The target was a metalloregulator transcription factor of the ArsR/SmtB family, from Oscillibacter sp. The site on it was a surface of strands and neighbouring loops, edged by helices, and the binder was a nanobody of 118 residues.

Here is the target: MIEQRQELNRVAGYFKVLSDCSRIRILTLLLNDEYCVNDLAACLGMSKSAVSHQLRILRSECLVKSHRVGKQVFYSISDTYVQETLTAGKKHILRYFGGGSNRNE

And here is the starting nanobody: EVQLVESGGGLVQPGGSLRLSCAASGYTDGIKIMGWYRQAPGKGREFVAAIISNGTTVYADSVKGRFTISRDNSKNTVYLQMNSLRAEDTAVYYCAAWDRFRDYEQYWGQGTQVTVSS

Predicted structure:
Amino acid sequence: MIEQRQELNRVAGYFKVLSDCSRIRILTLLLNDEYCVNDLAACLGMSKSAVSHQLRILRSECLVKSHRVGKQVFYSISDTYVQETLTAGKKHILRYFGGGSNRNE
Amino acid sequence: EVQLVESGGGLVQPGGSLRLSCAASGYTDGIKIMGWYRQAPGKGREFVAAIISNGTTVYADSVKGRFTISRDNSKNTVYLQMNSLRAEDTAVYYCAAWDRFRDYEQYWGQGTQVTVSS
Repeated sequence: MIEQRQELNRVAGYFKVLSDCSRIRILTLLLNDEYCVNDLAACLGMSKSAVSHQLRILRSECLVKSHRVGKQVFYSISDTYVQETLTAGKKHILRYFGGGSNRNE
Repeated sequence: EVQLVESGGGLVQPGGSLRLSCAASGYTDGIKIMGWYRQAPGKGREFVAAIISNGTTVYADSVKGRFTISRDNSKNTVYLQMNSLRAEDTAVYYCAAWDRFRDYEQYWGQGTQVTVSS
């Protein structure tokens, strides 16, 4: 049916957005804490404009969200499903491609 | 659900100090930011300070240099050290926390009164 095809297209879009190294690095930081753009940029060695661009893309697929605390805007993963997806992907990769049997990682 | 319990309010002279505490209990996995707001009589709630679990702090301009927020992650407790208090700091101080997994649902404590007067 048309609804089912549209749902699958949205799911594909979700994974297409996840298929970028810069976006995965941002999401990995956001798994553990909330960050403003400046702190994400500092942690990742990226410009503030590059981080903002990536966050806009992530937001368009509801992978991240934000809120203002005082004058600062902080970003987080959107929900526990994003967390589960990233965790499962990491576990899969470490199982099959983990260097030196995942030595201390 | 998350419960927030404040303590440490009271009466103090101008120039004095107070230390507020707020302990979070319950299901706190989505809580990464905790902080303080205050409400003076006849006014809305005003942001005071917040701290992220990684130690990053945010302060309102009106309290920078006088107030220090800190956090004990092992106890899920945040502290607000208030120095050089002024009459304008008189307010009910509310602990706040945001649950990122519930659309940043804000949890509030009951409030603790801080009164700065001669």

Numbering runs sequentially along each chain, with no antibody scheme. The target's strands offered a hydrophobic patch at V69 and F74, and a polar stretch at K65, S66, H67 and S76. A loop carried the acidic D33 and E34, followed by Y35, with D39 on a nearby helix.

Nothing was measured in the laboratory: all the structures and outcomes came from computational prediction. Each variant carried substitutions in the binder and was compared with the best design so far, which we will call the template. The contact partners named are always target residues.

## Variant 1: S53D and F101T

In the starting design, S53 in CDR2 hydrogen-bonded to the target's D33, while F101 in CDR3 lay against I77, D79 and T80. Together, S53D and F101T were predicted to weaken binding greatly. The variant could not be placed reliably on the target, so its contacts were unknown. One plausible cause was repulsion between the new aspartate and D33.

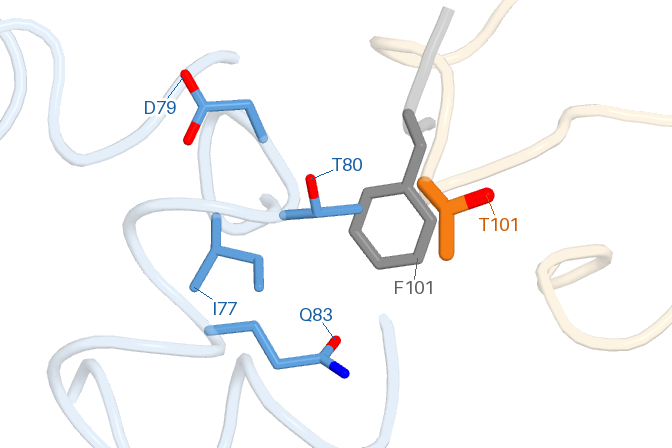
F101T near target I77, D79, T80 and Q83, with the variant laid onto the template's pose, the old side chain gray, the new one orange and target residues blue. In every panel, a dashed line is a polar contact in that particular model; the description keeps to bonds found in a majority of the models.

## Variant 2: S53H and N54V

S53H and N54V changed neighbours in CDR2 that both hydrogen-bonded to the target's D33, N54 through its backbone. Predicted affinity stayed about the same, and the template was kept. H53 only brushed N32 and D33, while V54 preserved the backbone bond and still rested against D33. A main-chain bond needs no particular side chain, which may explain the tolerance.

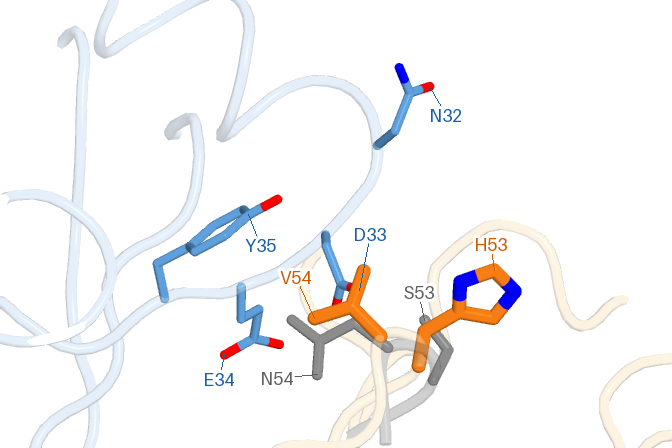
N54V and S53H beside target N32, D33, E34 and Y35.

## Variant 3: I52V and F101L

I52V shortened a CDR2 side chain touching the target's F74, and F101L replaced the CDR3 ring lying against I77, D79 and T80. This was a far better predicted binder, and it became the template. V52 still met F74, but L101 made no lasting contact. Elsewhere, the binder's N54 gained a hydrogen bond to the E34 backbone, and its T56 reached F74. Perhaps the smaller valine let CDR2 settle closer, though neither substitution was tested alone.

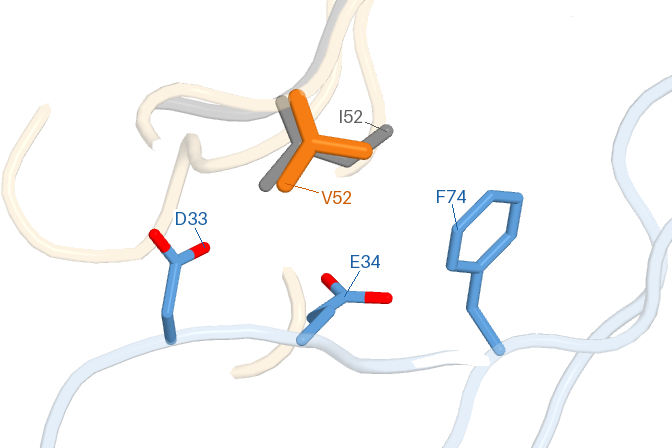
I52V with target D33, E34 and F74.

## Variant 4: R100E and Y104S

R100E and Y104S both fell in CDR3. R100 touched the target's E34 and bonded through its own backbone to K65. Y104 lay along K65, S66 and H67, hydrogen-bonding to S76 and the K65 backbone. Predicted affinity decreased sharply. E100 kept the backbone bond but brought negative charge close to E34, S104 scarcely reached K65, and some CDR2 contacts disappeared. Repulsion and the missing ring probably both contributed.

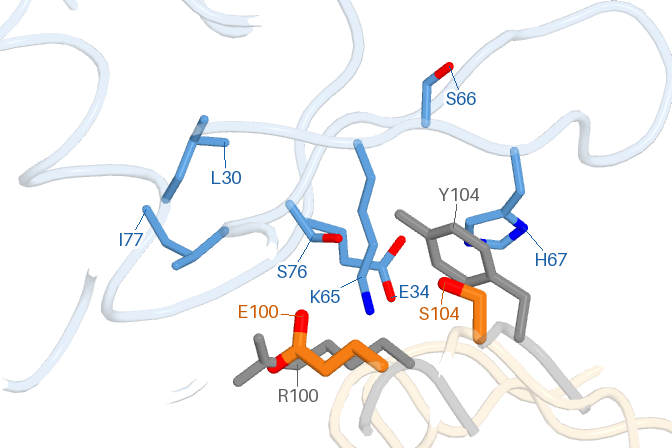
R100E and Y104S among target L30, E34, K65, S66, H67, S76 and I77.

## Variant 5: I33F and Y104N

The binder's I33, in CDR1, nestled against the target's E34, V69 and F74. I33F enlarged it, while Y104N removed the ring lying along K65 to H67. The pair was expected to reduce affinity severely, and no dependable arrangement of the complex emerged. Phenylalanine may have crowded the hydrophobic patch, and asparagine was probably too small to stand in for tyrosine.

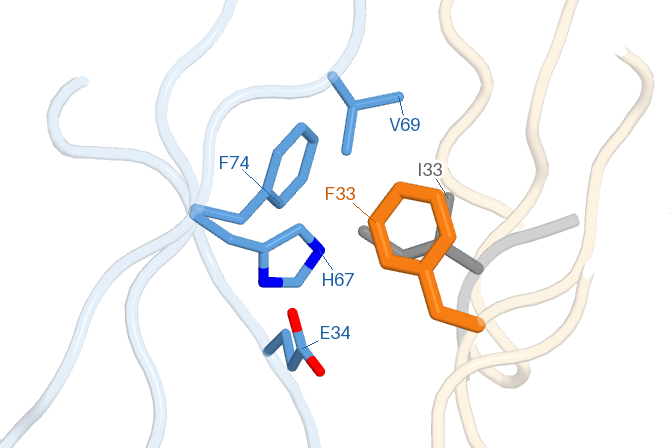
I33F with target E34, H67, V69 and F74.

## Variant 6: I33L and R100A

I33L reshaped that same CDR1 side chain against E34, V69 and F74, and R100A cut back the arginine touching E34. The result was a poorer predicted binder. L33 kept all the isoleucine's partners, whereas A100 retained only the backbone bond to K65. Losing a positive side chain beside an acidic loop seemed the likelier cause, although leucine's shape could also have mattered.

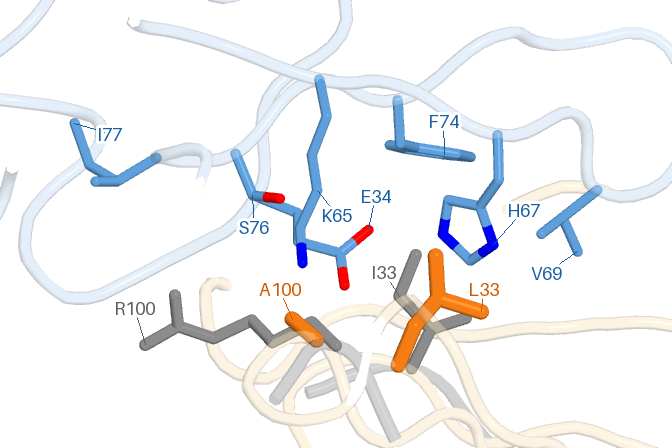
R100A and I33L among target E34, K65, H67, V69, F74, S76 and I77.

## Variant 7: R100N and Y104E

R100N replaced the arginine beside the target's E34 with a neutral amide, and Y104E put an acid in place of the tyrosine bonded to K65 and S76. These were predicted to diminish binding greatly. N100 held the backbone bond to K65 but lost E34, and E104 found no stable partner. Even with K65 nearby, a negative charge apparently could not replace a broad aromatic surface.

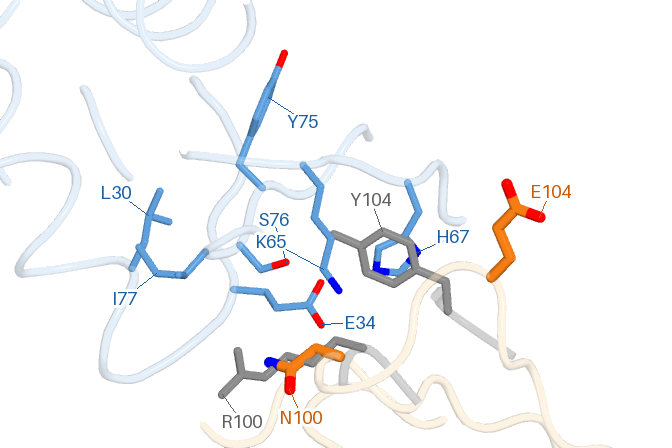
R100N and Y104E with target L30, E34, K65, H67, Y75, S76 and I77.

## Variant 8: I33R and W98S

The binder's I33 and, in CDR3, W98 shared the target's V69, with the tryptophan also covering H67. With I33R and W98S, predicted affinity decreased steeply. The nanobody's position was too uncertain for contacts to be read. Putting a charge on the hydrophobic patch while removing a large ring probably left that surface poorly covered.

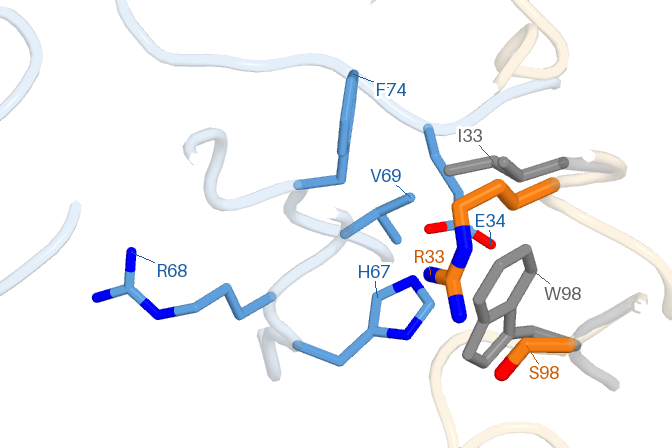
I33R and W98S, laid onto the template's pose, near target E34, H67, R68, V69 and F74.

## Variant 9: N54H and V58T

Back in CDR2, N54H changed the residue bonded to the target's D33 and E34, and V58T added a hydroxyl where valine touched Q72 and F74. Predicted binding was essentially unchanged, so the template stayed. H54 kept the bond to the E34 backbone and spread across D33, Y35 and D39, while T58 held Q72 but lost F74. A gain and a loss may have cancelled.

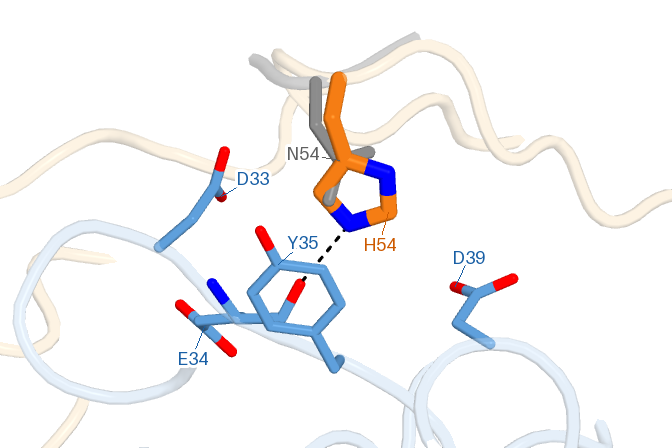
N54H beside target D33, E34, Y35 and D39.

## Variant 10: V52S and N54I

V52S put a small polar residue where valine met the target's F74, and N54I put a hydrophobic one where asparagine bonded to D33 and E34. The combination was predicted to strengthen binding, and it became the new template. S52 only grazed E34 and F74. I54 gave up the hydrogen bonds and lay across D33, Y35 and D39, while the binder's Y104 gained a bond to the S66 backbone. Nonpolar contact with Y35 may have helped, but the two substitutions could not be separated.

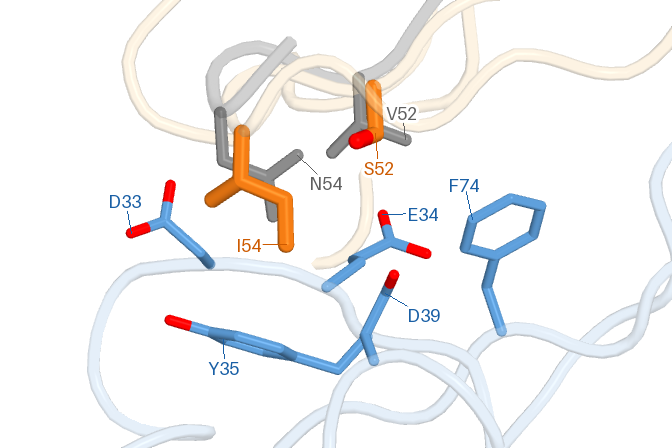
N54I and V52S with target D33, E34, Y35, D39 and F74.

## Variant 11: I54N and Y104E

I54N restored asparagine where isoleucine covered D33, Y35 and D39, and Y104E removed the tyrosine now bonded to K65, S66 and S76. This variant was expected to reduce affinity. N54 regained the E34 backbone bond and touched Y35, but E104 had no consistent contact, and the binder's K32 let go of N32 and E34. The missing tyrosine was the likely cost, though the contacts did not clearly explain why the drop was milder than in variant 7.

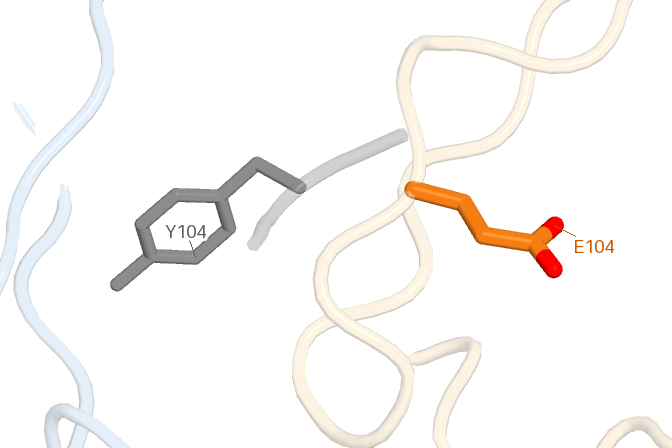
Y104E, with the template laid onto the variant's pose and no target residue near enough to draw.

## Variant 12: I33W and Y104G

I33W placed the largest side chain where isoleucine met E34, V69 and F74, while Y104G removed the side chain along K65 to H67 altogether. That made a far poorer predicted binder, with no trustworthy placement on the target. Crowding in CDR1 and a bare, more flexible CDR3 were both reasonable explanations.

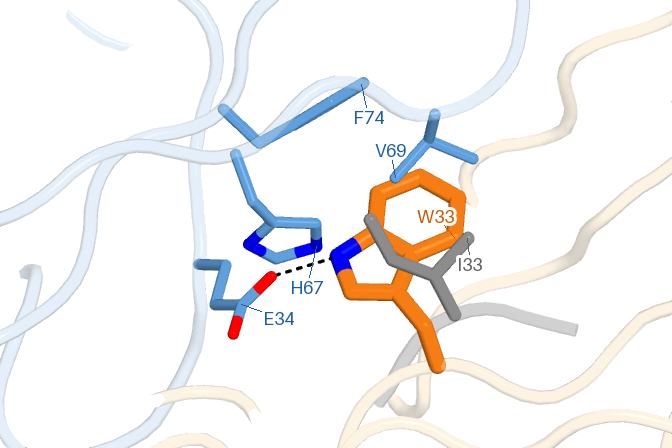
I33W near target E34, H67, V69 and F74.

## Variant 13: T56V and D103E

In the template, T56 in CDR2 hydrogen-bonded to the target's D39 and touched F74, and D103 in CDR3 formed a salt bridge with K65. T56V and D103E were predicted to weaken binding substantially. V56 kept F74 but, lacking a hydroxyl, lost D39. E103 hardly met K65, and the binder's Y104 lost its bond to S66. These polar contacts seemed to depend on exact geometry, so similar shape or equal charge was no guarantee.

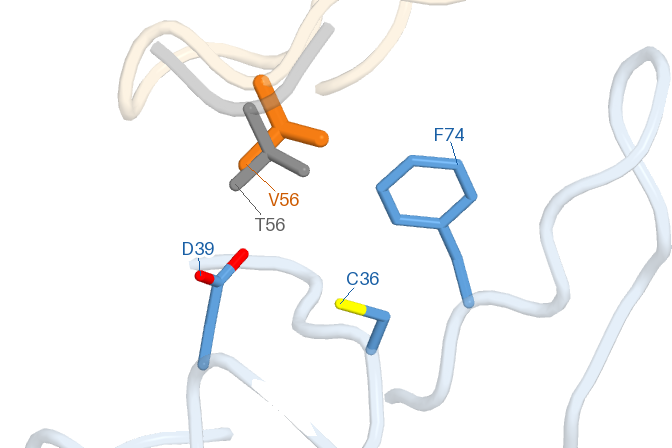
T56V with target C36, D39 and F74.

## Variant 14: T56N and V58Q

T56N and V58Q introduced amides at two CDR2 positions that touched the target's F74, with T56 also holding D39 and V58 meeting Q72. Predicted affinity decreased greatly, and the complex had no well-defined arrangement. Longer polar side chains probably suited the F74 ring less well than the compact, branched ones they replaced.

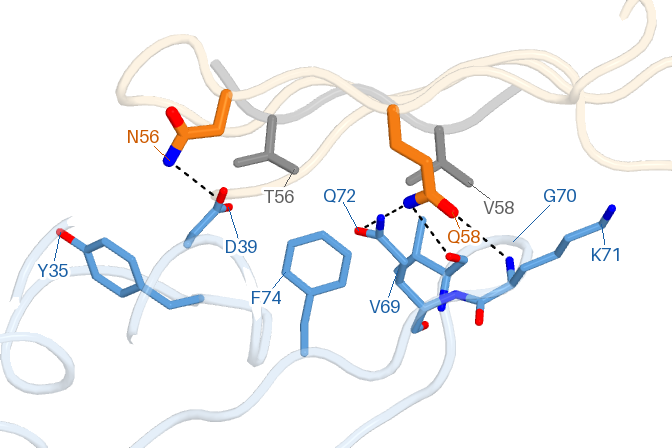
V58Q and T56N among target Y35, D39, V69, G70, K71, Q72 and F74.

## Variant 15: S52A and S53P

S52A and S53P removed adjacent CDR2 hydroxyls, from one serine that skimmed E34 and F74 and another that hydrogen-bonded to D33. They were predicted to diminish binding. A52 behaved much like the serine, while P53 touched D33 without the bond, and the binder's I54 lost contact with D33. Variant 2 had lost that bond with little effect, so proline's constraint on the loop may have mattered more.

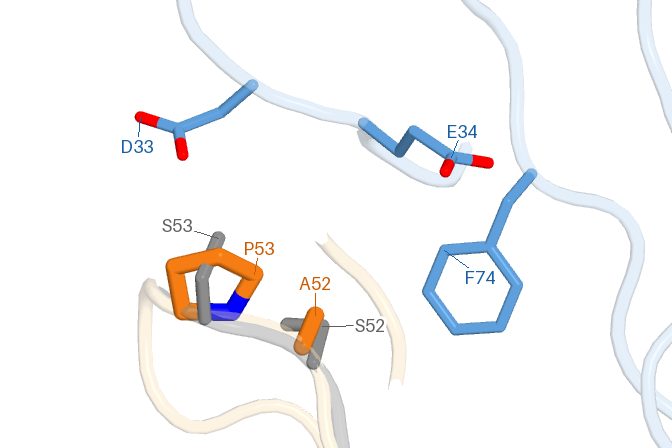
S52A and S53P beside target D33, E34 and F74.

## Variant 16: V58L and D103M

V58L enlarged the residue against the target's Q72 and F74, and D103M neutralised the partner of K65. A large decrease in predicted affinity followed. L58 kept its partners and added V69, but M103 made only glancing contact with K65. The binder's I54 also lost D33, and its T56 lost F74. The broken salt bridge was a likely cause, and leucine may have displaced CDR2 as well.

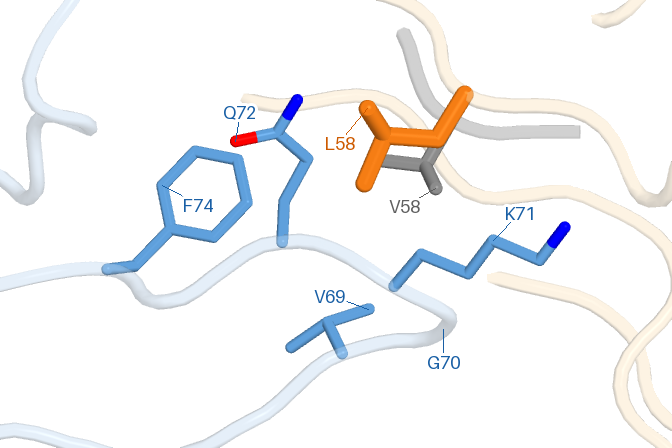
V58L with target V69, G70, K71, Q72 and F74.

## Variant 17: K32R and I54R

The binder's K32, in CDR1, bonded to the backbone of the target's N32 and lay against D33 and E34, while I54 covered D33, Y35 and D39. K32R with I54R was expected to reduce affinity markedly. R32 retained only E34. R54 hydrogen-bonded to Y35 but lost D39, and the binder's Y104 lost its bonds to the target backbone. The arginines' bulk may have shifted the nanobody, outweighing any attraction to the acidic loop.

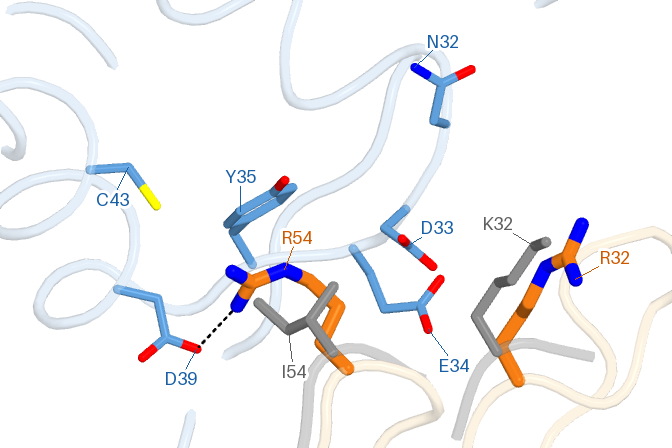
I54R and K32R among target N32, D33, E34, Y35, D39 and C43.

## Variant 18: I33L and Y104E

I33L altered the branching of the residue against E34, V69 and F74, and Y104E exchanged the tyrosine along K65 to H67 for glutamate. This was a much poorer predicted binder. L33 held V69 and F74 but not E34, E104 again lacked a settled partner, and the binder's K32 and I54 lost contacts with the acidic loop. As in the other Y104E variants, the absent ring was the leading suspect.

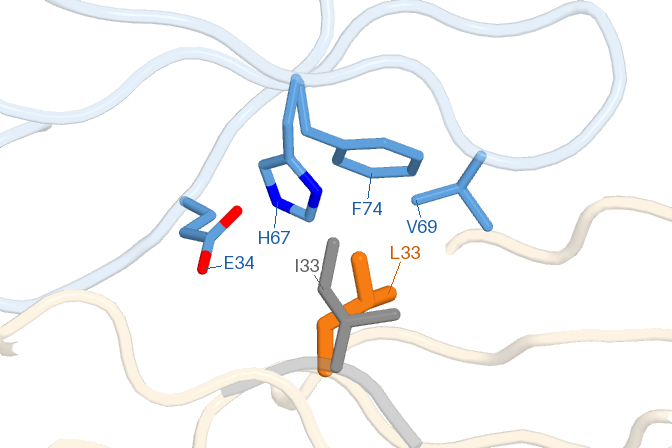
I33L near target E34, H67, V69 and F74.

## Variant 19: T56I and R100I

T56I replaced the threonine bonded to the target's D39. R100I replaced an arginine that, in this template, bonded to the L31 backbone and touched N32 and E34. Binding was predicted to weaken greatly. I56 lay against Y35, D39 and F74, and I100 against E34 and S76, but the hydrogen bonds to D39 and L31 were gone, as was the one from the binder's K32 to N32. Added nonpolar contact apparently could not repay those losses.

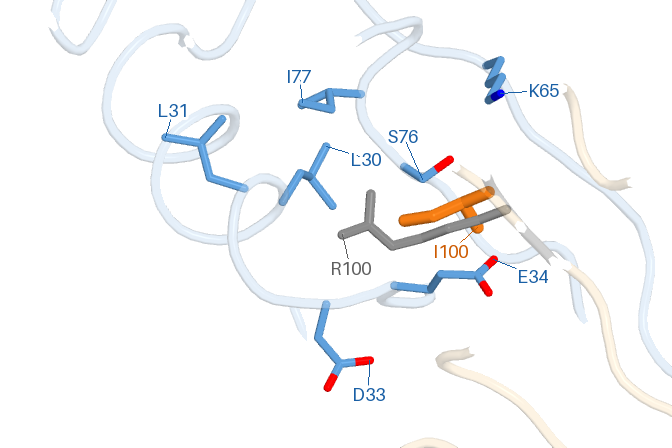
R100I with target L30, L31, D33, E34, K65, S76 and I77.

## The final design and what the target wants

The best design overall was variant 10, a far better predicted binder than the start. It carried I52S, reached by way of valine, along with N54I and F101L, and its interface was modelled with confidence.

Here is its sequence: EVQLVESGGGLVQPGGSLRLSCAASGYTDGIKIMGWYRQAPGKGREFVAAISSIGTTVYADSVKGRFTISRDNSKNTVYLQMNSLRAEDTAVYYCAAWDRLRDYEQYWGQGTQVTVSS

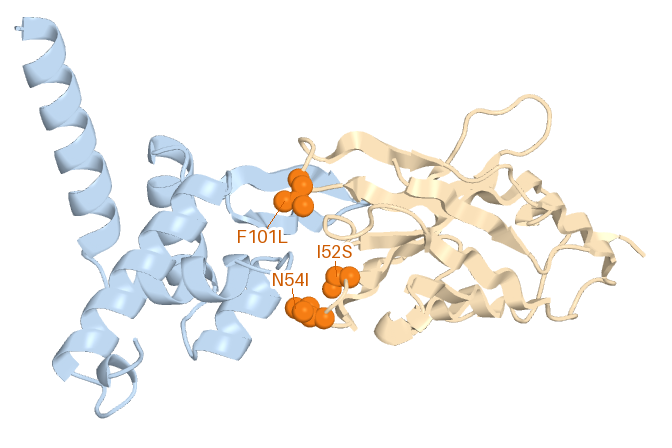
The whole final complex, with the target pale blue, the binder pale orange and side chains that differ from the start as orange spheres.

Because substitutions came in pairs, the lessons for single positions remain inferences. The predictions favored covering the target's V69 and F74 with moderately sized hydrophobic residues, the binder's I33 and V58, alongside the ring of W98. In the framework, F47 touched V69 and G70 and D61 formed a salt bridge with K71, though neither was varied.

Along the target's K65 to H67, they favored tyrosine at binder position 104, since every variant lacking it fared worse, and aspartate at 103 for the salt bridge. Around the acidic loop and D39, they favored the binder's K32, R100 and the hydroxyl of T56. There was more freedom at 52, where small residues served, at 54, where isoleucine did well, and at 101, which needed no ring.

The predictions argued against bulk or charge at binder position 33, acid or proline at 53, arginines at 32 and 54, and amides at 56 and 58. Above all, they favored leaving the side chains at 56, 100, 103 and 104 intact.